The target is a bacterial DUF507 domain-containing protein.

Target sequence: MQPNKAYDEVVEFIASSSPQNVIAFRPSEEAKARVADLIFREKTEGLSDEEKSELDHYMQIEHLMRLAKARAHEYLGK

Starting minibinder: NEAIEILEQLDLFLEIIFWWYVPKPDDEFVKEAKKILYKKGSKIKNPAALYLFLDKLQFKMIDEFSRSGLKKHSDWIALFEKIVDEVIKEL

Predicted structure:
Amino acid sequence: MQPNKAYDEVVEFIASSSPQNVIAFRPSEEAKARVADLIFREKTEGLSDEEKSELDHYMQIEHLMRLAKARAHEYLGK
Amino acid sequence: NEAIEILEQLDLFLEIIFWWYVPKPDDEFVKEAKKILYKKGSKIKNPAALYLFLDKLQFKMIDEFSRSGLKKHSDWIALFEKIVDEVIKEL
Repeated sequence: MQPNKAYDEVVEFIASSSPQNVIAFRPSEEAKARVADLIFREKTEGLSDEEKSELDHYMQIEHLMRLAKARAHEYLGK
Repeated sequence: NEAIEILEQLDLFLEIIFWWYVPKPDDEFVKEAKKILYKKGSKIKNPAALYLFLDKLQFKMIDEFSRSGLKKHSDWIALFEKIVDEVIKEL
């Protein structure tokens, strides 16, 4: 879903509101540990459909945050 | 400095793609792939461009890896490096 107006509008809103905070945002250590655990379990035993959906949601959120961070850097890089 | 931090923060999601598509990946395969990512990704100086590089790389990997029937890990490494080069050129 490359050209999604709703995504573009959300990204712009987030990045323009507080670019410094957007750039500084990091997932909690708990969130990173959960993702690492899911990757490890996929490597060793496979994941349930629910766990695959959870990883997909993390990937979608990460996509949104990458775009927001990129846009935020543009606001501050000028 | 900033480039290394950005690459380290986000490379876990690229591992998911390797495990999802590459047959029987091992630690050596992942290490070699990350070496390529860090070597070439660290040359991207603009932080915004680096985030866009990682985002485009992820989607191109999914697209290309899902269609590939490669068997040897060396062939998968070559495909990954090709995709990295293509994404960099598109920036």

Every structure and change in binding described here is a computational prediction, unconfirmed by measurement.

The first design changes the binder from A to R at position 48, where alanine in helix 3 rests against the target's A70. The variant is predicted to be detrimental. No reliable bound arrangement emerges, perhaps because arginine is too long for the space, and the starting sequence remains the working design.

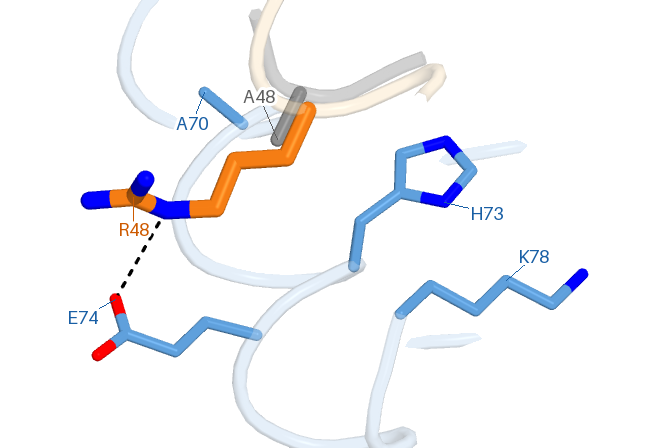
A to R at position 48, with the old side chain gray, the new one orange and target residues A70, H73, E74 and K78 blue. Dashes in these pictures mark polar contacts in a single prediction; the text goes by what most predictions agree on, which may be fewer bonds.

Next is D to E at position 55 in helix 3, where aspartate hydrogen-bonds to the target's H63 and forms a salt bridge with its R66. Following this mutation, the target is expected to be bound less well. The binder's placement becomes uncertain. The charge is unchanged, so the extra length is the likely problem.

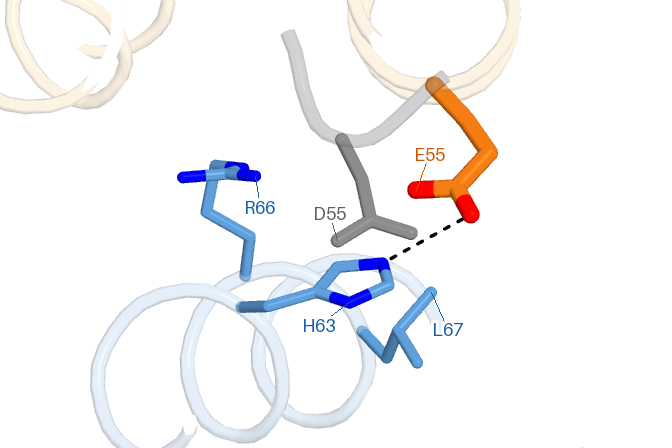
D to E at position 55, beside target H63, R66 and L67.

In helix 1, the binder's E15 forms a salt bridge with the target's K43. When E to M at position 15 is applied, predicted binding weakens. There is no dependable structure to inspect, but losing a negative charge near that lysine is a plausible cause.

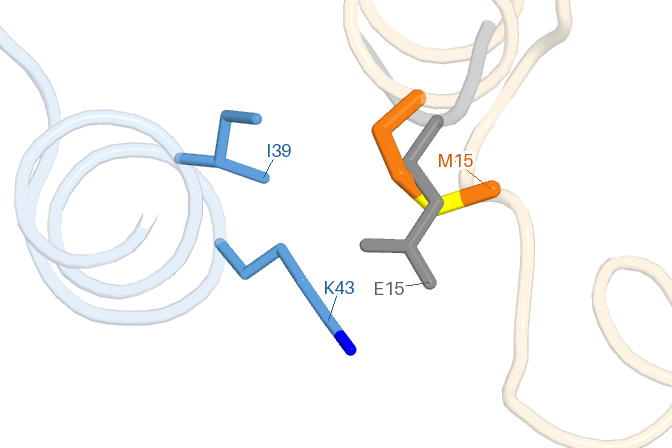
E to M at position 15, near target I39 and K43.

L to N at position 54 replaces a helix 3 leucine that only grazes the target's R66. The computed effect is negligible, and the mutation is not kept. Asparagine makes equally little contact, suggesting a peripheral site, although the binder's E5 gains a salt bridge with target R26.

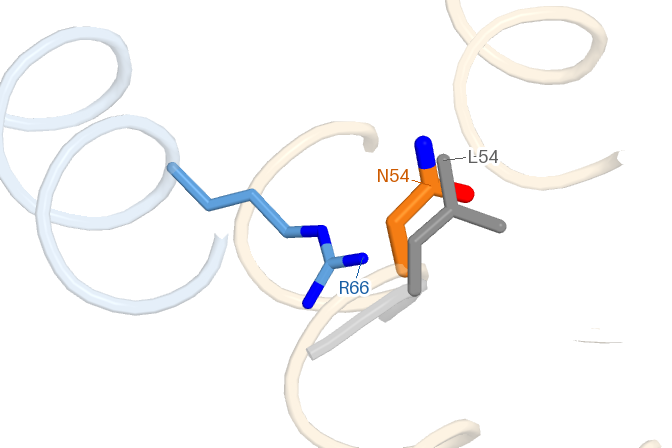
L to N at position 54, beside target R66.

The binder's Y51, in helix 3, lies across target R66, K69, A70 and H73. Following Y to D at position 51, modelled binding is worse. No convincing complex forms, probably because a short, charged side chain cannot cover the surface that the aromatic ring did.

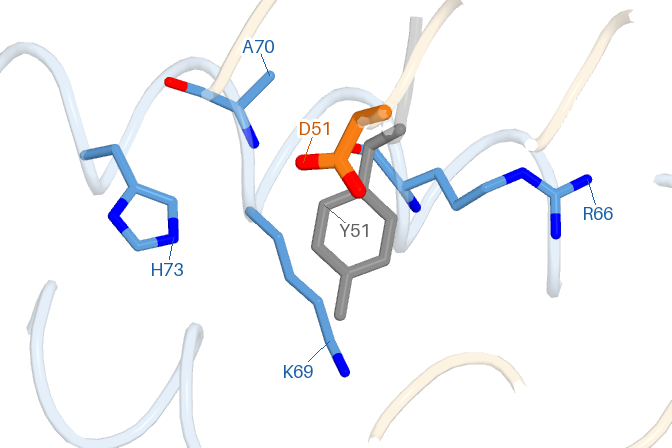
Y to D at position 51, facing target R66, K69, A70 and H73.

L to Y at position 12 alters a helix 1 contact with the target's I39. Binding is expected to persist about unchanged, so leucine stays. Tyrosine meets target K32 and Y58 and hydrogen-bonds to Y58 and E62. Losses elsewhere may offset the gains: binder F13 leaves target Y58, and binder Y51 leaves target R66.

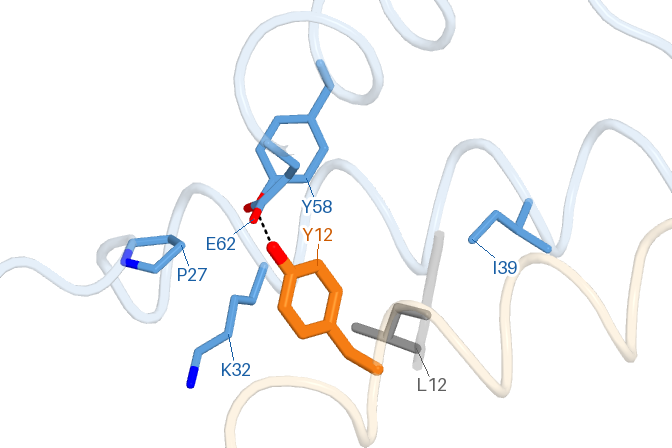
L to Y at position 12, among target K32, I39, Y58 and E62.

A to L at position 48 puts a larger hydrophobic group where alanine meets the target's A70. The prediction is unfavorable, and the binder cannot be placed with confidence. Since leucine and arginine both hurt, size seems to matter more than charge.

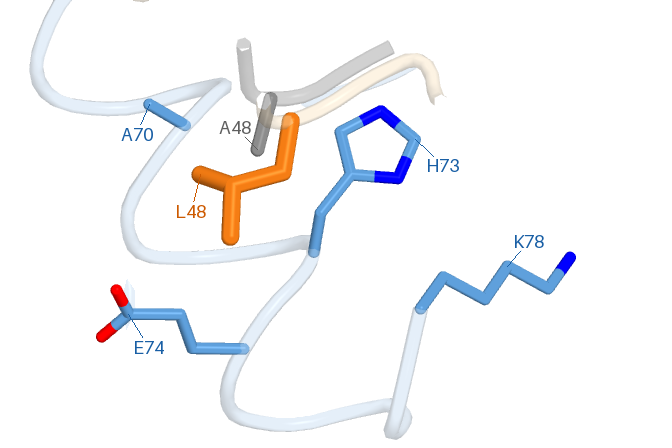
A to L at position 48, near target A70, H73 and E74.

Next door in helix 3, the binder's P47 sits against the target's H73. Following P to T at position 47, the target is predicted to be held less tightly. The bound structure is uncertain, but proline's rigid ring may supply both a contact surface and a local backbone shape that threonine lacks.

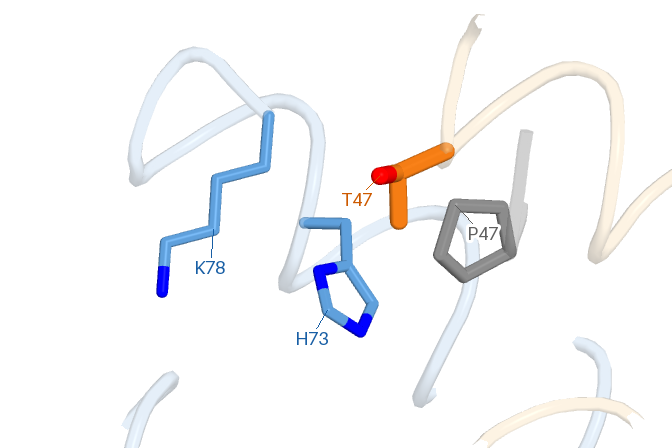
P to T at position 47, beside target H73 and K78.

L to E at position 54 places an acid where leucine skims the target's R66. Modelled binding holds about level, and the mutation is set aside. Glutamate does form a salt bridge with R66, but binder F13 loses touch with target Y58 and E62, which may cancel the benefit.

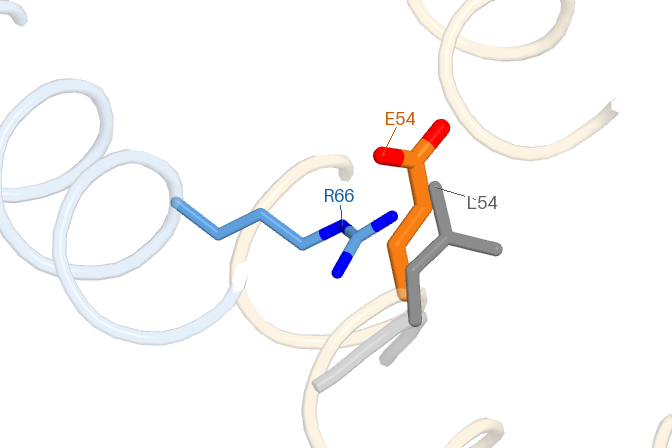
L to E at position 54, next to target R66.

Q to M at position 9 replaces a helix 1 glutamine that leans on the target's R26. The change is computed to be inconsequential, and glutamine stays. Methionine finds no lasting partner, suggesting that the original contact contributes little.

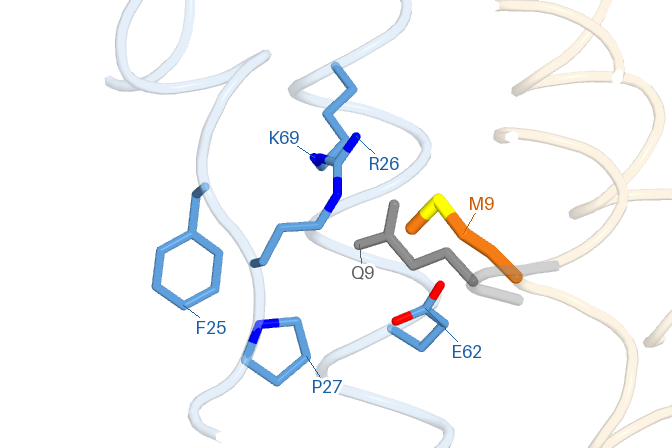
Q to M at position 9, near target R26, E62 and K69.

L to W at position 54 puts a bulky ring at leucine's glancing contact with target R66. Following this mutation, weaker binding is expected. No trustworthy arrangement results. As asparagine and glutamate are tolerated, tryptophan may simply be too large.

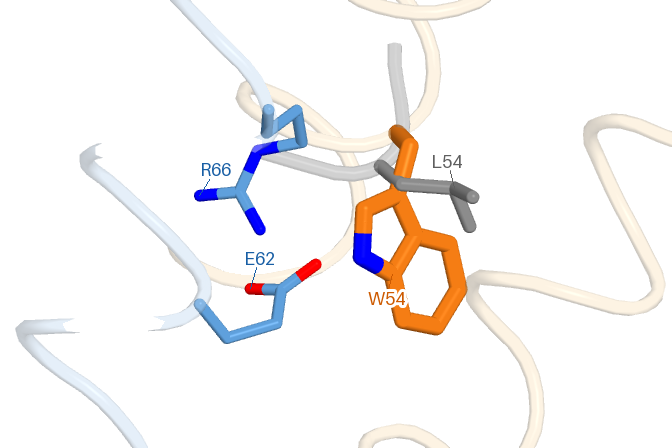
L to W at position 54, near target E62 and R66.

The binder's F13, in helix 1, nestles against target Y58, M59 and E62. When F to I at position 13 is applied, predicted binding strengthens greatly, and this becomes the working design. Isoleucine keeps the same partners, while binder E5 gains a salt bridge with target R26 and binder L12 shifts from target I39 to K32. The smaller side chain may let the helix settle better, though the contacts alone do not explain so large a gain.

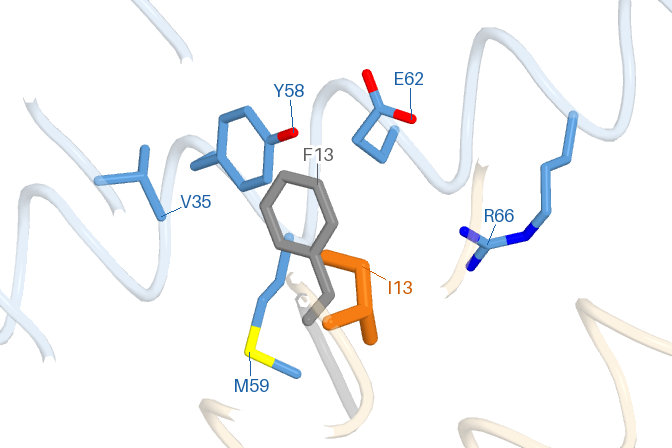
F to I at position 13, against target Y58, M59 and E62.

On this new background, A to Y at position 48 replaces the methyl group touching the target's A70. The variant is predicted to be strongly detrimental. Tyrosine reaches target A70 and E74, but packing is lost between binder D55 and target H63, and between binder Q58 and target M59. Its bulk probably displaces helix 3, consistent with the other substitutions here.

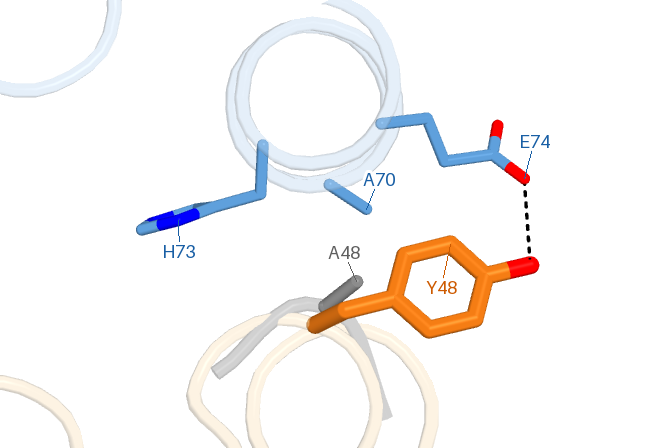
A to Y at position 48, beside target A70, H73 and E74.

D to E at position 55 is now tried alongside the binder's I13, with aspartate still engaging target H63 and R66. The target is expected to be bound far less well. Glutamate retains the hydrogen bond and salt bridge, but its packing moves from target R66 to L67, and binder Q58 loses target M59. Again, the longer side chain seems a poor fit.

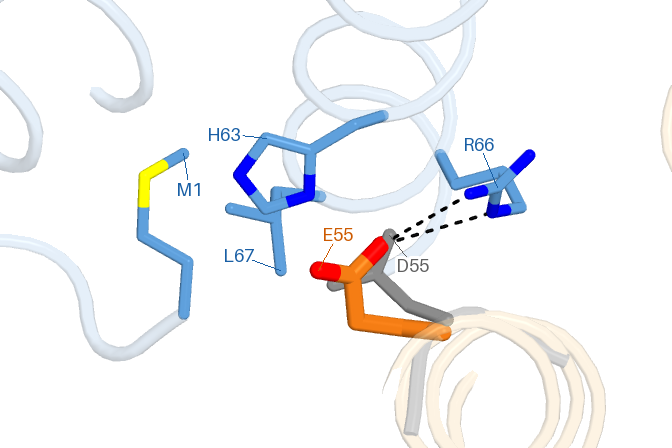
D to E at position 55, among target M1, H63, R66 and L67.

The binder's E5, in helix 1, now pairs with the target's R26. When E to Y at position 5 is applied, modelled binding weakens sharply. Tyrosine touches and hydrogen-bonds to R26, but the salt bridge is gone, and binder W20 loses target L55. A neutral ring is apparently a poor substitute for the charge.

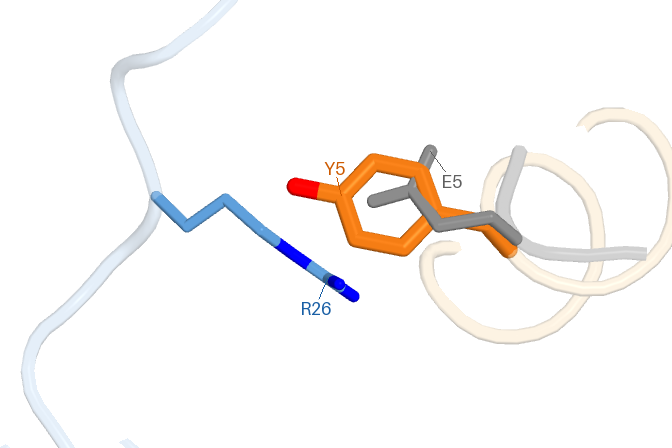
E to Y at position 5, beside target R26.

W to R at position 20 replaces a helix 1 tryptophan that hydrogen-bonds to target E42 and lies against L55 and M59. The variant is predicted to be beneficial and becomes the working design. Arginine forms a salt bridge with the target's D56. That pairing seems to outweigh the lost packing, including that of binder I17 and Q58 on target M59.

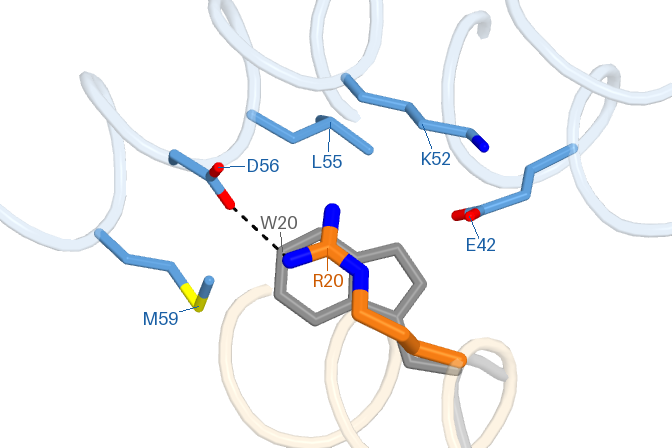
W to R at position 20, among target E42, L55, D56 and M59.

The binder's E15 at this stage rests on the target's I39. Following E to D at position 15, the target is expected to be bound about as well, so glutamate stays. Aspartate keeps that contact. Given the earlier methionine result, negative charge may matter more here than length.

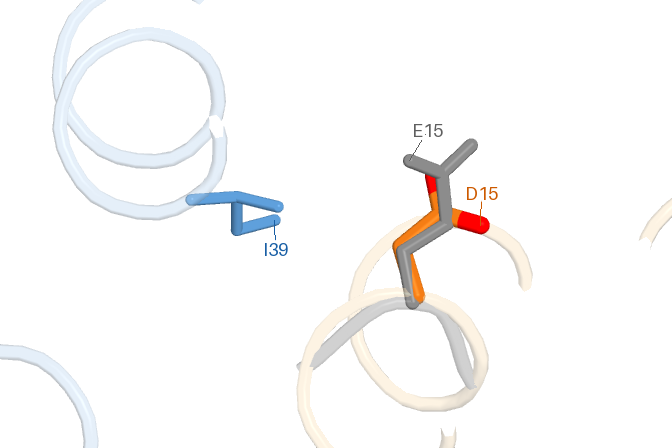
E to D at position 15, next to target I39.

In helix 1, the binder's W19 lies against the target's K43. When W to A at position 19 is applied, computed binding strengthens, and the mutation joins the working design. Alanine still touches K43, while binder I16 gains target V35 and Y58. Removing the large ring probably lets the helix sit closer.

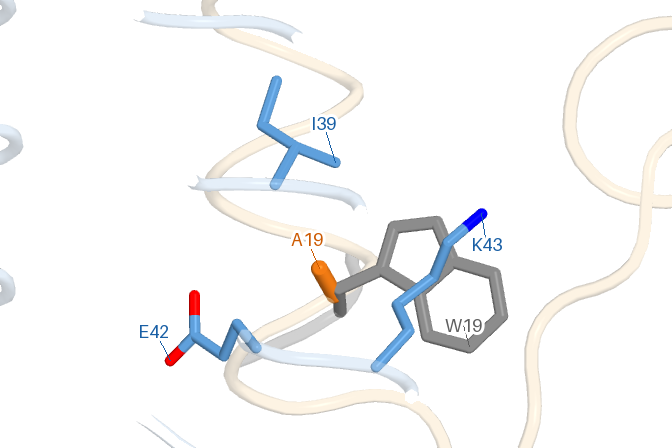
W to A at position 19, near target I39, E42 and K43.

D to A at position 55 removes the acid that bonds with target H63 and R66. The predicted effect is neutral, and aspartate is retained. Alanine rests against target R66 and L67, and binder Q58 gains a hydrogen bond to the backbone of target M59. Such contacts may compensate, as this site seems to tolerate shortening better than lengthening.

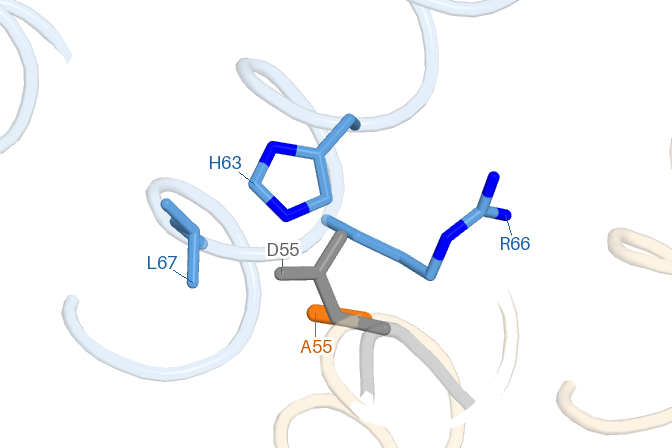
D to A at position 55, facing target H63, R66 and L67.

The best design combines F to I at position 13, W to A at position 19 and W to R at position 20. It is predicted to bind far better than the start, with a confidently modelled interface.

Final sequence: NEAIEILEQLDLILEIIFARYVPKPDDEFVKEAKKILYKKGSKIKNPAALYLFLDKLQFKMIDEFSRSGLKKHSDWIALFEKIVDEVIKEL

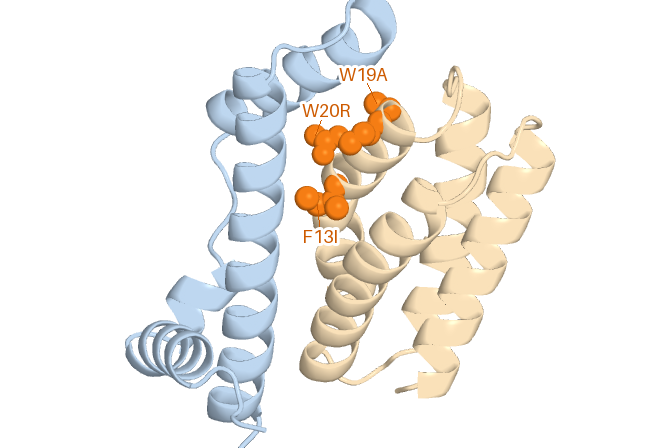
The final complex, with the target pale blue, the binder pale orange and side chains that differ from the start as orange spheres.

The predictions favor a binder that meets this target with two helices. On helix 1, they favor medium-sized hydrophobic residues, I13 and I16, against the target patch around Y58 and M59, and a small residue at position 19. Complementary charges flank that patch: glutamate at 5 near target R26, an acid at 15, and arginine at 20, which ends up pairing with target E42 and D56.

On helix 3, they favor proline at 47 against target H73, alanine at 48 against target A70, and tyrosine at 51 spanning target R66 to H73. Position 55 does best with a short side chain, aspartate or alanine, while positions 9, 12 and 54 allow some variation. The predictions argue against enlarging position 48, lengthening 55, placing tryptophan at 54, or giving up the acids at 5 and 15 and the rings at 47 and 51.